Designing a minibinder against 7,8-dihydroneopterin aldolase

The target is 7,8-dihydroneopterin aldolase from Pseudomonadota.

Target sequence: MKIKIKDFKLKTNLGIYGWEKNFEREIIINLELEIKDSQALQSDKIEDTVDYELIYNQIKQLIFSKKFNLIERMAQEIVDLIMLDSRINKCKIEIDKMNIFEEVRSCAVSLESKRN

Starting binder sequence: GKNVELITHWRVIRELPDGDYQYILVVFYTVNGVFRVLNYIFPEEEDEEDYEALAEELIEEIRQ

A model of the two together, with the target as the first chain:
Amino acid sequence: MKIKIKDFKLKTNLGIYGWEKNFEREIIINLELEIKDSQALQSDKIEDTVDYELIYNQIKQLIFSKKFNLIERMAQEIVDLIMLDSRINKCKIEIDKMNIFEEVRSCAVSLESKRN
Amino acid sequence: GKNVELITHWRVIRELPDGDYQYILVVFYTVNGVFRVLNYIFPEEEDEEDYEALAEELIEEIRQ
């Protein structure tokens, strides 16, 4: 089963420069999860739903528990956190750093982790 | 009275075992400071413009 979670918007302080500490930037997180097929596929029940509250709280807590200087580091730590759930075979993340200032294009990172 | 606050919402697309798709609006909110999650399953694919408006409408219905 594949689940795409789109448009997870958060405001956070991201960057290495002192001026970045003075305001929050909006980021958009997109996730793609591949989940092990379970015996519940035979039951045609929706109870195998991914726990969106848990994912939301885990990611929010991670992002606000520490300062990330690099968007790539944030992406890697989010993927590592999600992959602690053994039901998940693959996690792909995309994080867009939204451009608040028109002169600078948004920056995006995409990372993928798979369970062997 | 209830104090209901919208936190955020997600678009979720589930690929079902039969190859069909399920489109879900997931809304995160509070009721009197207590965290809640609502799943709204669309009968068919919706465009992006409807998600934010629908989240606000659903939260307003909870306030009633």
């Amino acid at each position: 089963m594949k689940i795409k979670i789109k448009d997870f918007k958060l405001k956070t302080n991201l960057g290495i420069y002192g001026w970045e500490k003075n305001f929050e930037r909006e980021i958009i997180i997109n996730l793609e999860l591949e989940i092990k097929d379970s015996q519940a596929l035979q039951s045609d029940k929706i109870e195998d739903t991914v726990d969106y509250e848990l994912i939301y709280n885990q990611i929010k807590q991670l992002i606000f528990s520490k300062k990330f200087n690099l968007i790539e580091r944030m992406a890697q730590e989010i993927v590592d956190l999600i992959m602690l759930d053994s039901r998940i075979n693959k996690c792909k993340i995309e994080i867009d750093k939204m451009n608040i200032f028109e002169e600078v294009r948004s920056c995006a990172v995409s990372l993928e982790s798979k369970r062997n | 009275g209830k104090n209901v606050e919208l936190i955020t919402h997600w678009r979720v697309i589930r690929e079902l075992p039969d190859g069909d798709y399920q489109y879900i609006l997931v809304v995160f909110y509070t009721v009197n400071g207590v965290f809640r999650v609502l799943n709204y399953i669309f009968p068919e694919e919706e465009d992006e413009e409807d998600y934010e408006a629908l989240a606000e409408e659903l939260i307003e219905e909870i306030r009633q």

All structures and effects on binding described here come from computation, and none has been measured.

The first variant, Phe35Tyr, gives a predicted loss in binding. Phe35, on the binder's third strand, rests against Glu53 and Tyr56 of a target helix. Tyrosine adds only a hydroxyl, yet it leaves Tyr56 and just grazes Glu53, which may explain the loss. The starting design remains the baseline.

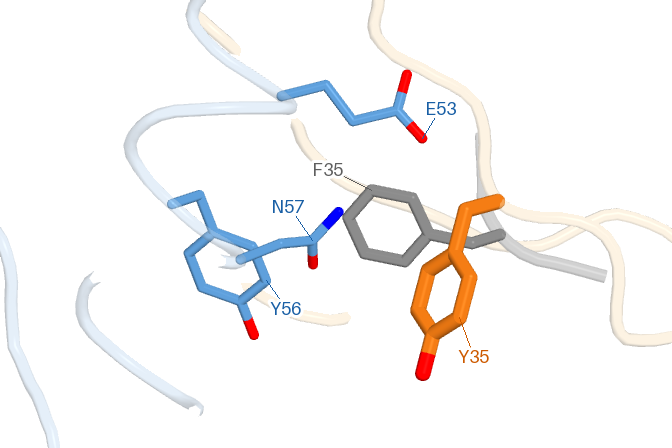
Phe35Tyr near target Glu53, Tyr56 and Asn57, with the old side chain in gray, the new one in orange and target residues in blue. In every panel, a dashed line is a polar contact in that particular model; the description keeps to bonds found in a majority of the models.

Arg11Phe/Phe28Leu brings a large predicted loss. Arg11, on the binder's first strand, pairs its backbone with target Lys6 and forms a salt bridge with Asp7. Phe28, on the second strand, lies against target Tyr52 and Tyr56. With both replaced, the binder cannot be placed reliably, and either change could be responsible.

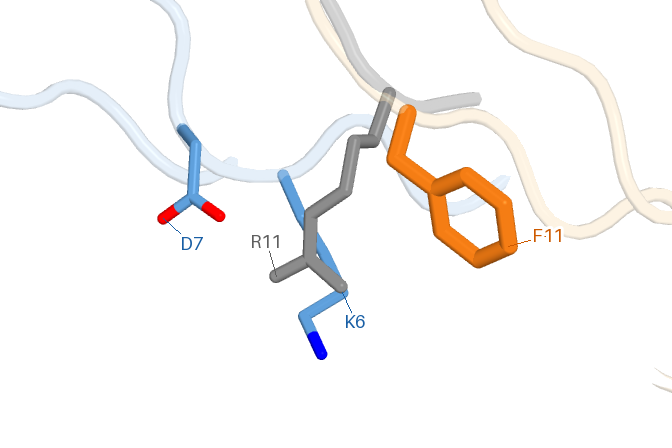
Arg11Phe beside target Lys6 and Asp7.

With His9Phe/Phe35Ile, predicted binding is essentially unchanged. Either residue at binder position 9 only brushes target Asp7. Ile35 gives up the ring's packing and merely skims target Glu53 and Asn57, an early sign that this packing may be dispensable.

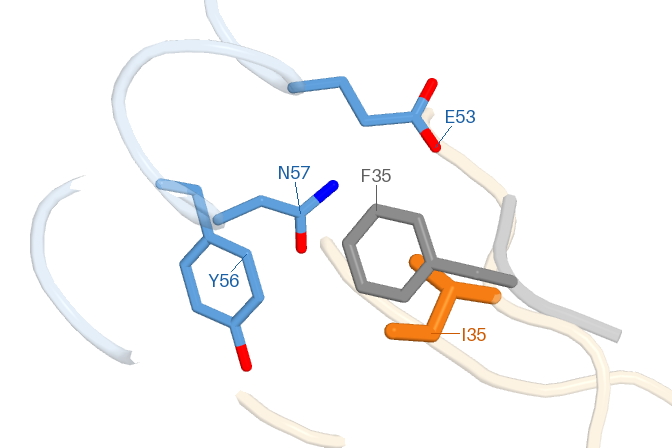
Phe35Ile near target Glu53, Tyr56 and Asn57.

Val26Ile/Phe28Leu leads to a large predicted loss. On the binder's second strand, Ile26 meets target Tyr52 as valine did, while Leu28 keeps Tyr56 but lets go of Tyr52. The first strand also loses contacts with target Ile3, Ile5 and Ile55. The pair may disturb how the sheet sits, though their effects cannot be separated.

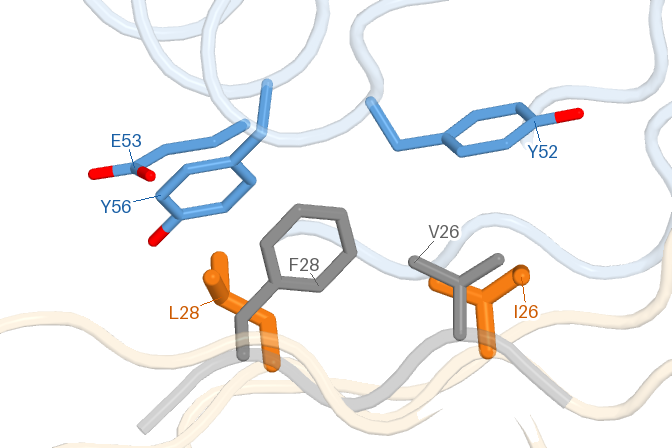
Val26Ile and Phe28Leu with target Tyr52, Glu53 and Tyr56.

Trp10Phe produces a predicted gain and becomes the baseline. From the binder's first strand, tryptophan reaches target Ile5, Phe8, Tyr52, Ile55 and Tyr56, whereas phenylalanine keeps Ile5, Phe8 and Tyr52. Binder Thr8 now touches target Phe8 and hydrogen-bonds to the backbone of Lys9, and Glu52 on the binder's helix forms a salt bridge with that lysine. A smaller hydrophobic group may let the surroundings settle better, even though some other packing is lost.

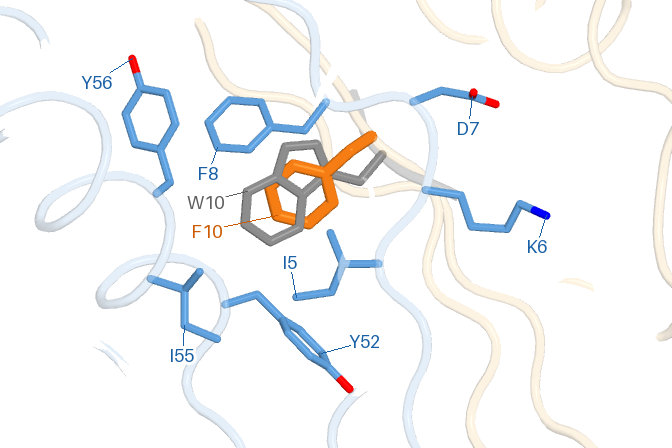
Trp10Phe among target Ile5, Phe8, Tyr52, Ile55 and Tyr56.

For Arg11Glu/Phe28Ala, the predicted loss is large, and no reliable bound structure emerges. Glutamate would put a negative charge beside target Asp7, and alanine removes the ring that covers target Tyr56. Both are plausible causes.

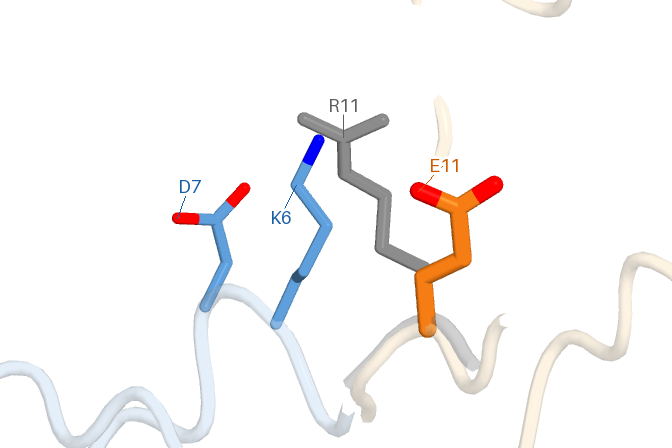
Arg11Glu beside target Lys6 and Asp7.

Thr8Trp/Phe35Ser also shows a large predicted loss. Binder Trp8 retains threonine's contacts and adds packing on target Lys9 and Leu10, while Ser35 makes no lasting contact. The salt bridge from binder Glu52 disappears, as does the packing of Arg11 on target Lys6. Extra contacts at one position do not guarantee a better design.

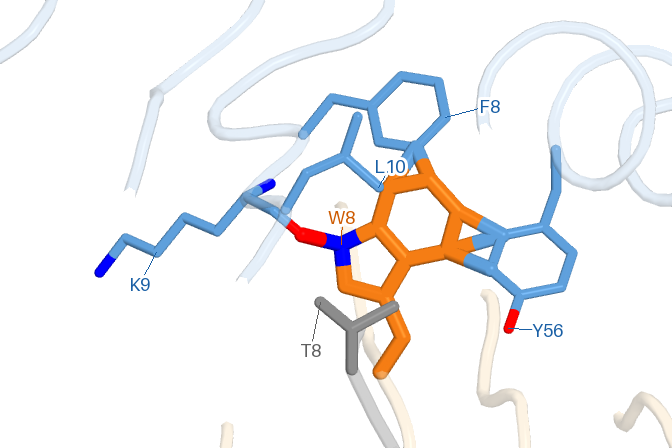
Thr8Trp with target Phe8, Lys9, Leu10 and Tyr56.

Arg11Pro causes a large predicted loss. A backbone hydrogen bond to target Lys6 survives, but the salt bridge to Asp7 is gone, and binder Thr8 releases target Phe8 and Lys9. Proline has no amide hydrogen and suits a strand poorly, so a distorted strand edge may matter more than the missing charge.

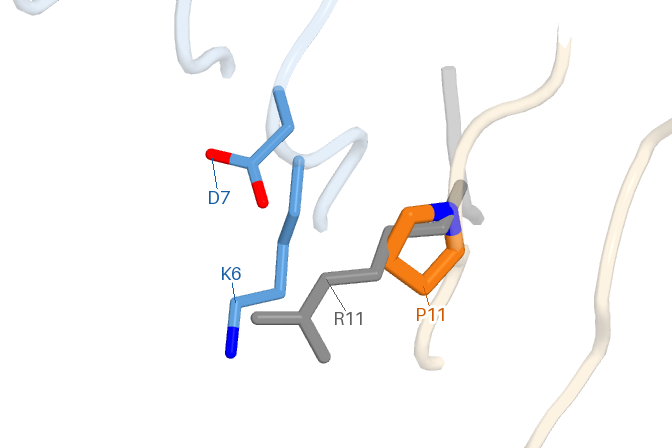
Arg11Pro beside target Lys6 and Asp7.

Arg11Gln/Arg14Tyr makes no real difference to predicted binding. Binder Gln11 preserves the backbone pairing with target Lys6 without the salt bridge. Further along the strand, Arg14 makes only glancing contacts, whereas Tyr14 packs against target Met1, Ile3, Ile46, Thr49 and Tyr52 and hydrogen-bonds to Tyr52 and the backbone of Ile46. The changes may offset each other, or neither may matter much. The baseline stays.

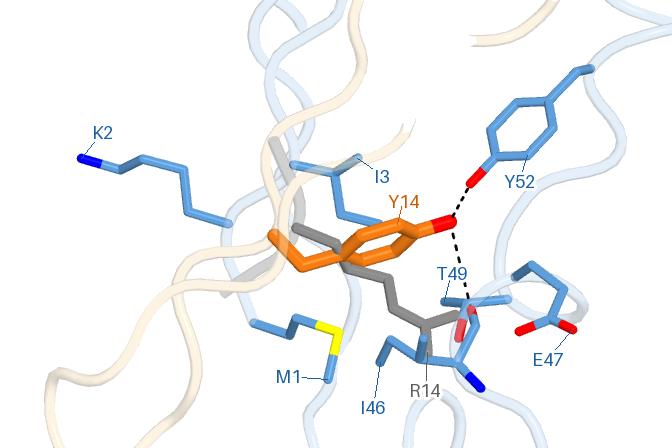
Arg14Tyr with target Met1, Ile3, Ile46, Thr49 and Tyr52.

Phe35Tyr, now on the baseline containing Phe10, leaves predicted binding about level. The tyrosine again abandons its packing on the target helix, this time just reaching target Lys60. A change that was costly in the starting design is tolerated here, and the contacts do not show why.

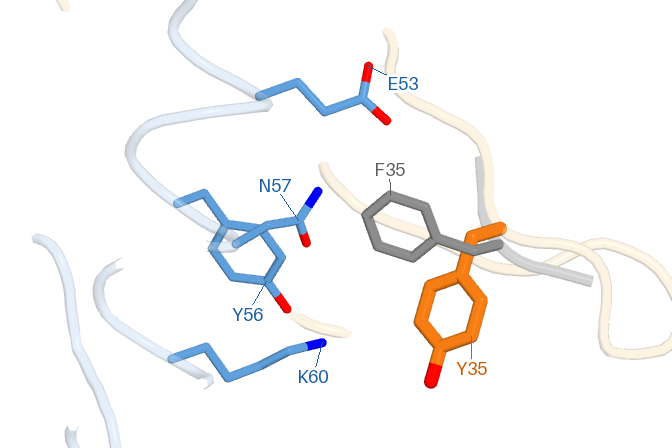
Phe35Tyr near target Glu53, Tyr56, Asn57 and Lys60.

Phe35Asn likewise yields neither a predicted gain nor a loss. The small polar side chain has no steady partner on the target, so the packing of binder Phe35 on target Glu53 and Tyr56 seems to contribute little here. By inference, Trp8 is the stronger suspect in Thr8Trp/Phe35Ser.

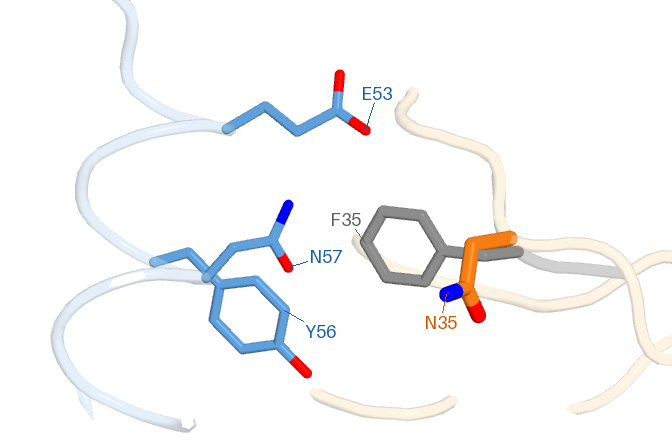
Phe35Asn near target Glu53, Tyr56 and Asn57.

A large predicted loss follows Phe10His, and the binder's placement becomes uncertain. Histidine is close to phenylalanine in size, but its ring nitrogens need hydrogen-bond partners. The hydrophobic patch of target Ile5, Phe8 and Tyr52 probably compensates poorly for the water they would give up.

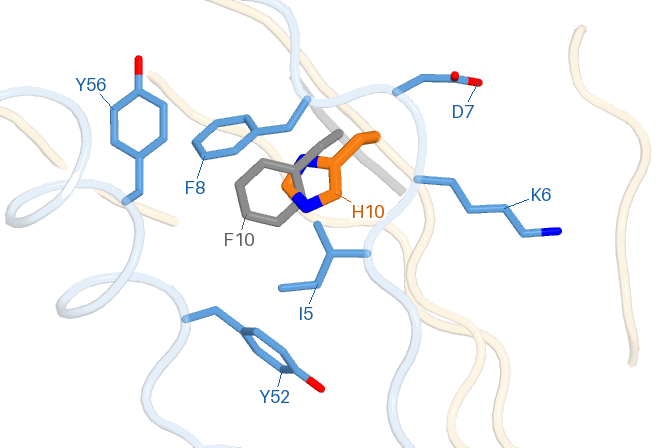
Phe10His among target Ile5, Phe8, Tyr52 and Tyr56.

Phe28Tyr results in a large predicted loss. Binder Tyr28 still lies on target Tyr56 and adds a hydrogen bond to the backbone of Glu53. Other hydrogen bonds appear too, while binder Phe35 loses target Tyr56. The contacts do not readily account for so large an effect, but accommodating the hydroxyl may shift the sheet against the target helix.

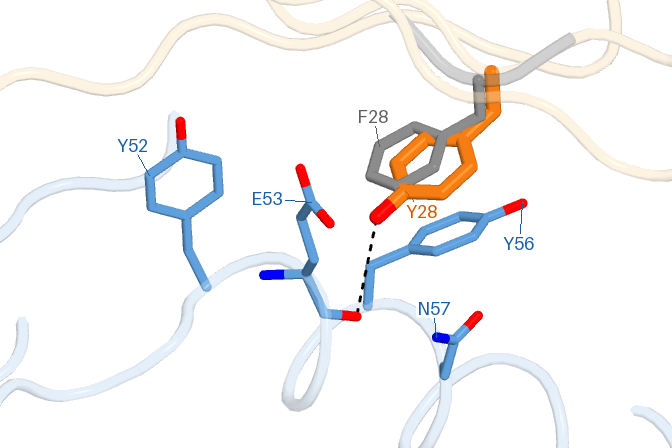
Phe28Tyr with target Tyr52, Glu53, Tyr56 and Asn57.

Val37Thr earns a predicted gain and is carried forward. Valine on the binder's third strand simply leans on target Glu53, whereas threonine hydrogen-bonds to it. Threonine keeps the branched shape that suits a strand while offering a hydroxyl to a charged neighbor. That match probably helps, although the salt bridge from binder Glu52 to target Lys9 lapses.

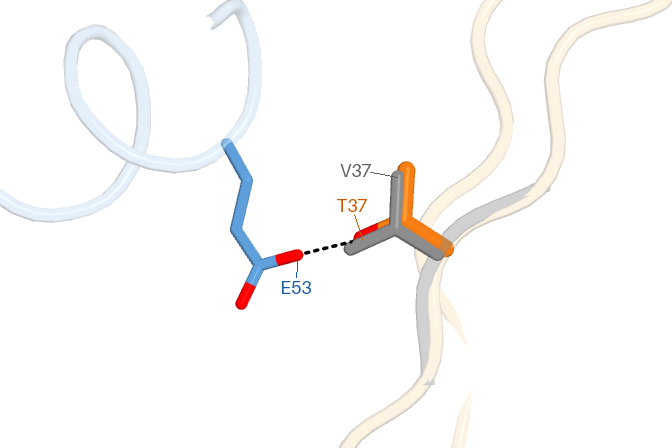
Val37Thr beside target Glu53.

Ile7Leu/Phe10Met delivers a predicted gain, and both changes enter the baseline. Binder position 7 only skims target Tyr56 before and after, while Met10 occupies the same patch of target Ile5, Phe8 and Tyr52 as phenylalanine. Binder Thr8 regains target Phe8, and the salt bridge to Lys9 returns. A flexible hydrophobic chain may fit the patch better, but the gain belongs to the pair.

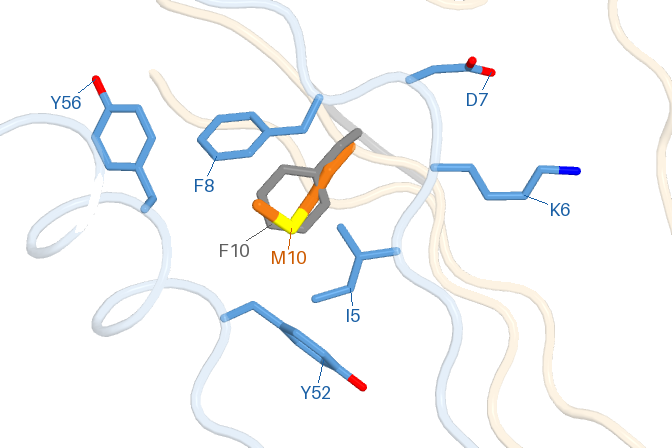
Phe10Met among target Ile5, Phe8, Tyr52 and Tyr56.

With Arg14Met/Phe35Tyr, there is a large predicted loss. Binder Met14 contacts target Ile3, as arginine does in this baseline, and Tyr35 only grazes target Glu53 and Lys60. Binder Glu15 loses its packing on target Met1 and its side-chain hydrogen bond to the backbone of Lys2. This end of the strand may loosen, although neither change can be singled out.

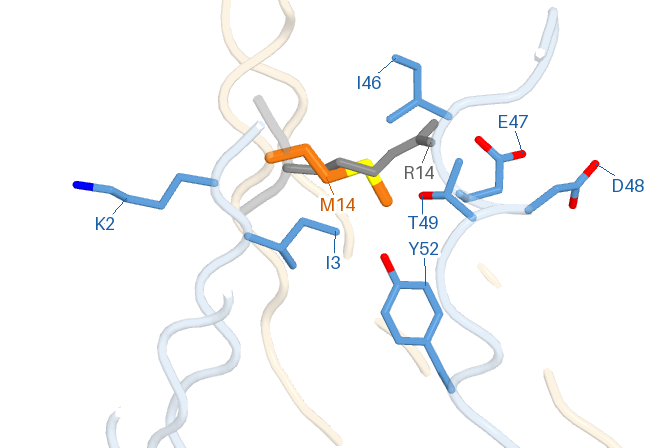
Arg14Met near target Ile3, Ile46, Thr49 and Tyr52.

Glu15Trp carries a large predicted loss. At the end of the binder's first strand, tryptophan keeps the backbone pairing with target Lys2 and lies against Lys2 and Lys4. It gives up glutamate's contact with target Met1 and the side-chain hydrogen bond to the backbone of Lys2. An acidic hydrogen-bond acceptor seems to suit this lysine-rich edge better than a bulky ring.

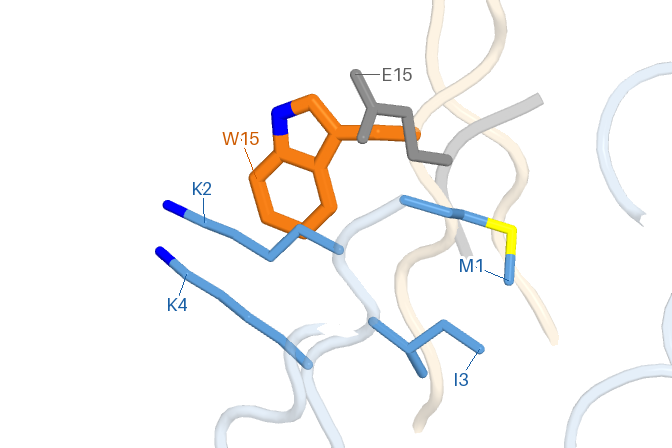
Glu15Trp with target Met1, Lys2, Ile3 and Lys4.

Phe28Leu/Glu52Ile incurs a large predicted loss. Binder Leu28 again holds target Tyr56 without reaching Tyr52, and binder Ile52 cannot form the salt bridge to target Lys9. Earlier variants lost that bridge without a predicted penalty, so position 28 is the likelier cause, though it is not isolated here.

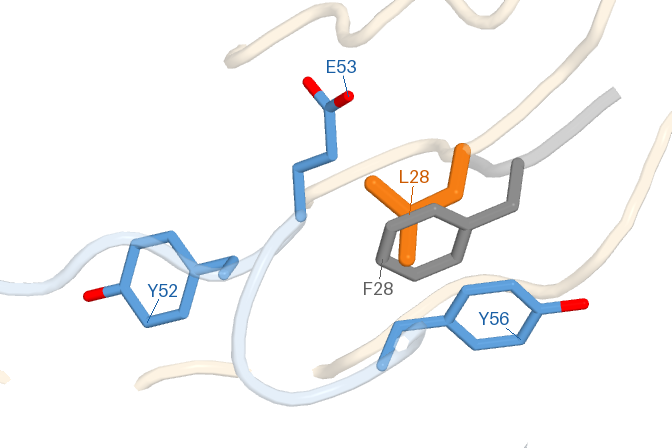
Phe28Leu with target Tyr52, Glu53 and Tyr56.

The best design differs from the start by Ile7Leu/Trp10Met/Val37Thr. It shows a large predicted gain overall, and its interface is modelled with confidence.

Final binder sequence: GKNVELLTHMRVIRELPDGDYQYILVVFYTVNGVFRTLNYIFPEEEDEEDYEALAEELIEEIRQ

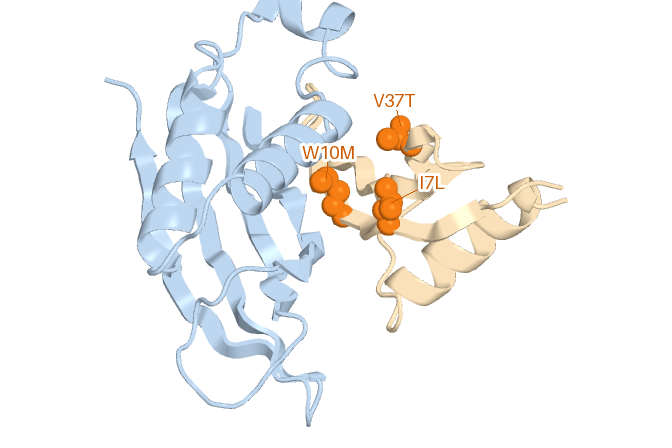
The final complex, with the target in pale blue, the binder in pale orange and the changed side chains as orange spheres.

The predictions favor a binder whose first strand pairs through positions 11, 13 and 15 with the backbone of target Lys6, Lys4 and Lys2. Along this edge they favor glutamate over tryptophan at 15 and disfavor proline at 11. Arginine at 11 complements target Asp7, although glutamine is tolerated alongside Tyr14. Threonine at 8 reaches target Phe8 and the backbone of Lys9, and the variant with tryptophan there fares poorly.

Facing target Ile5, Phe8 and Tyr52, binder position 10 does best with a medium-sized hydrophobic side chain, either phenylalanine or, together with Leu7, methionine. Tryptophan is less favored, and histidine is one to avoid. Binder Val12 and Val26 add packing on target Tyr52.

Against the target helix, the predictions favor keeping phenylalanine at binder position 28, over Tyr52 and Tyr56. Every variant that replaces it shows a large predicted loss, though only tyrosine is tried alone. They also favor threonine at 37 as a small polar partner for target Glu53, even if the final model shows packing there rather than a hydrogen bond. Position 35 is more forgiving, but no replacement brings a predicted gain, and tyrosine there can be costly.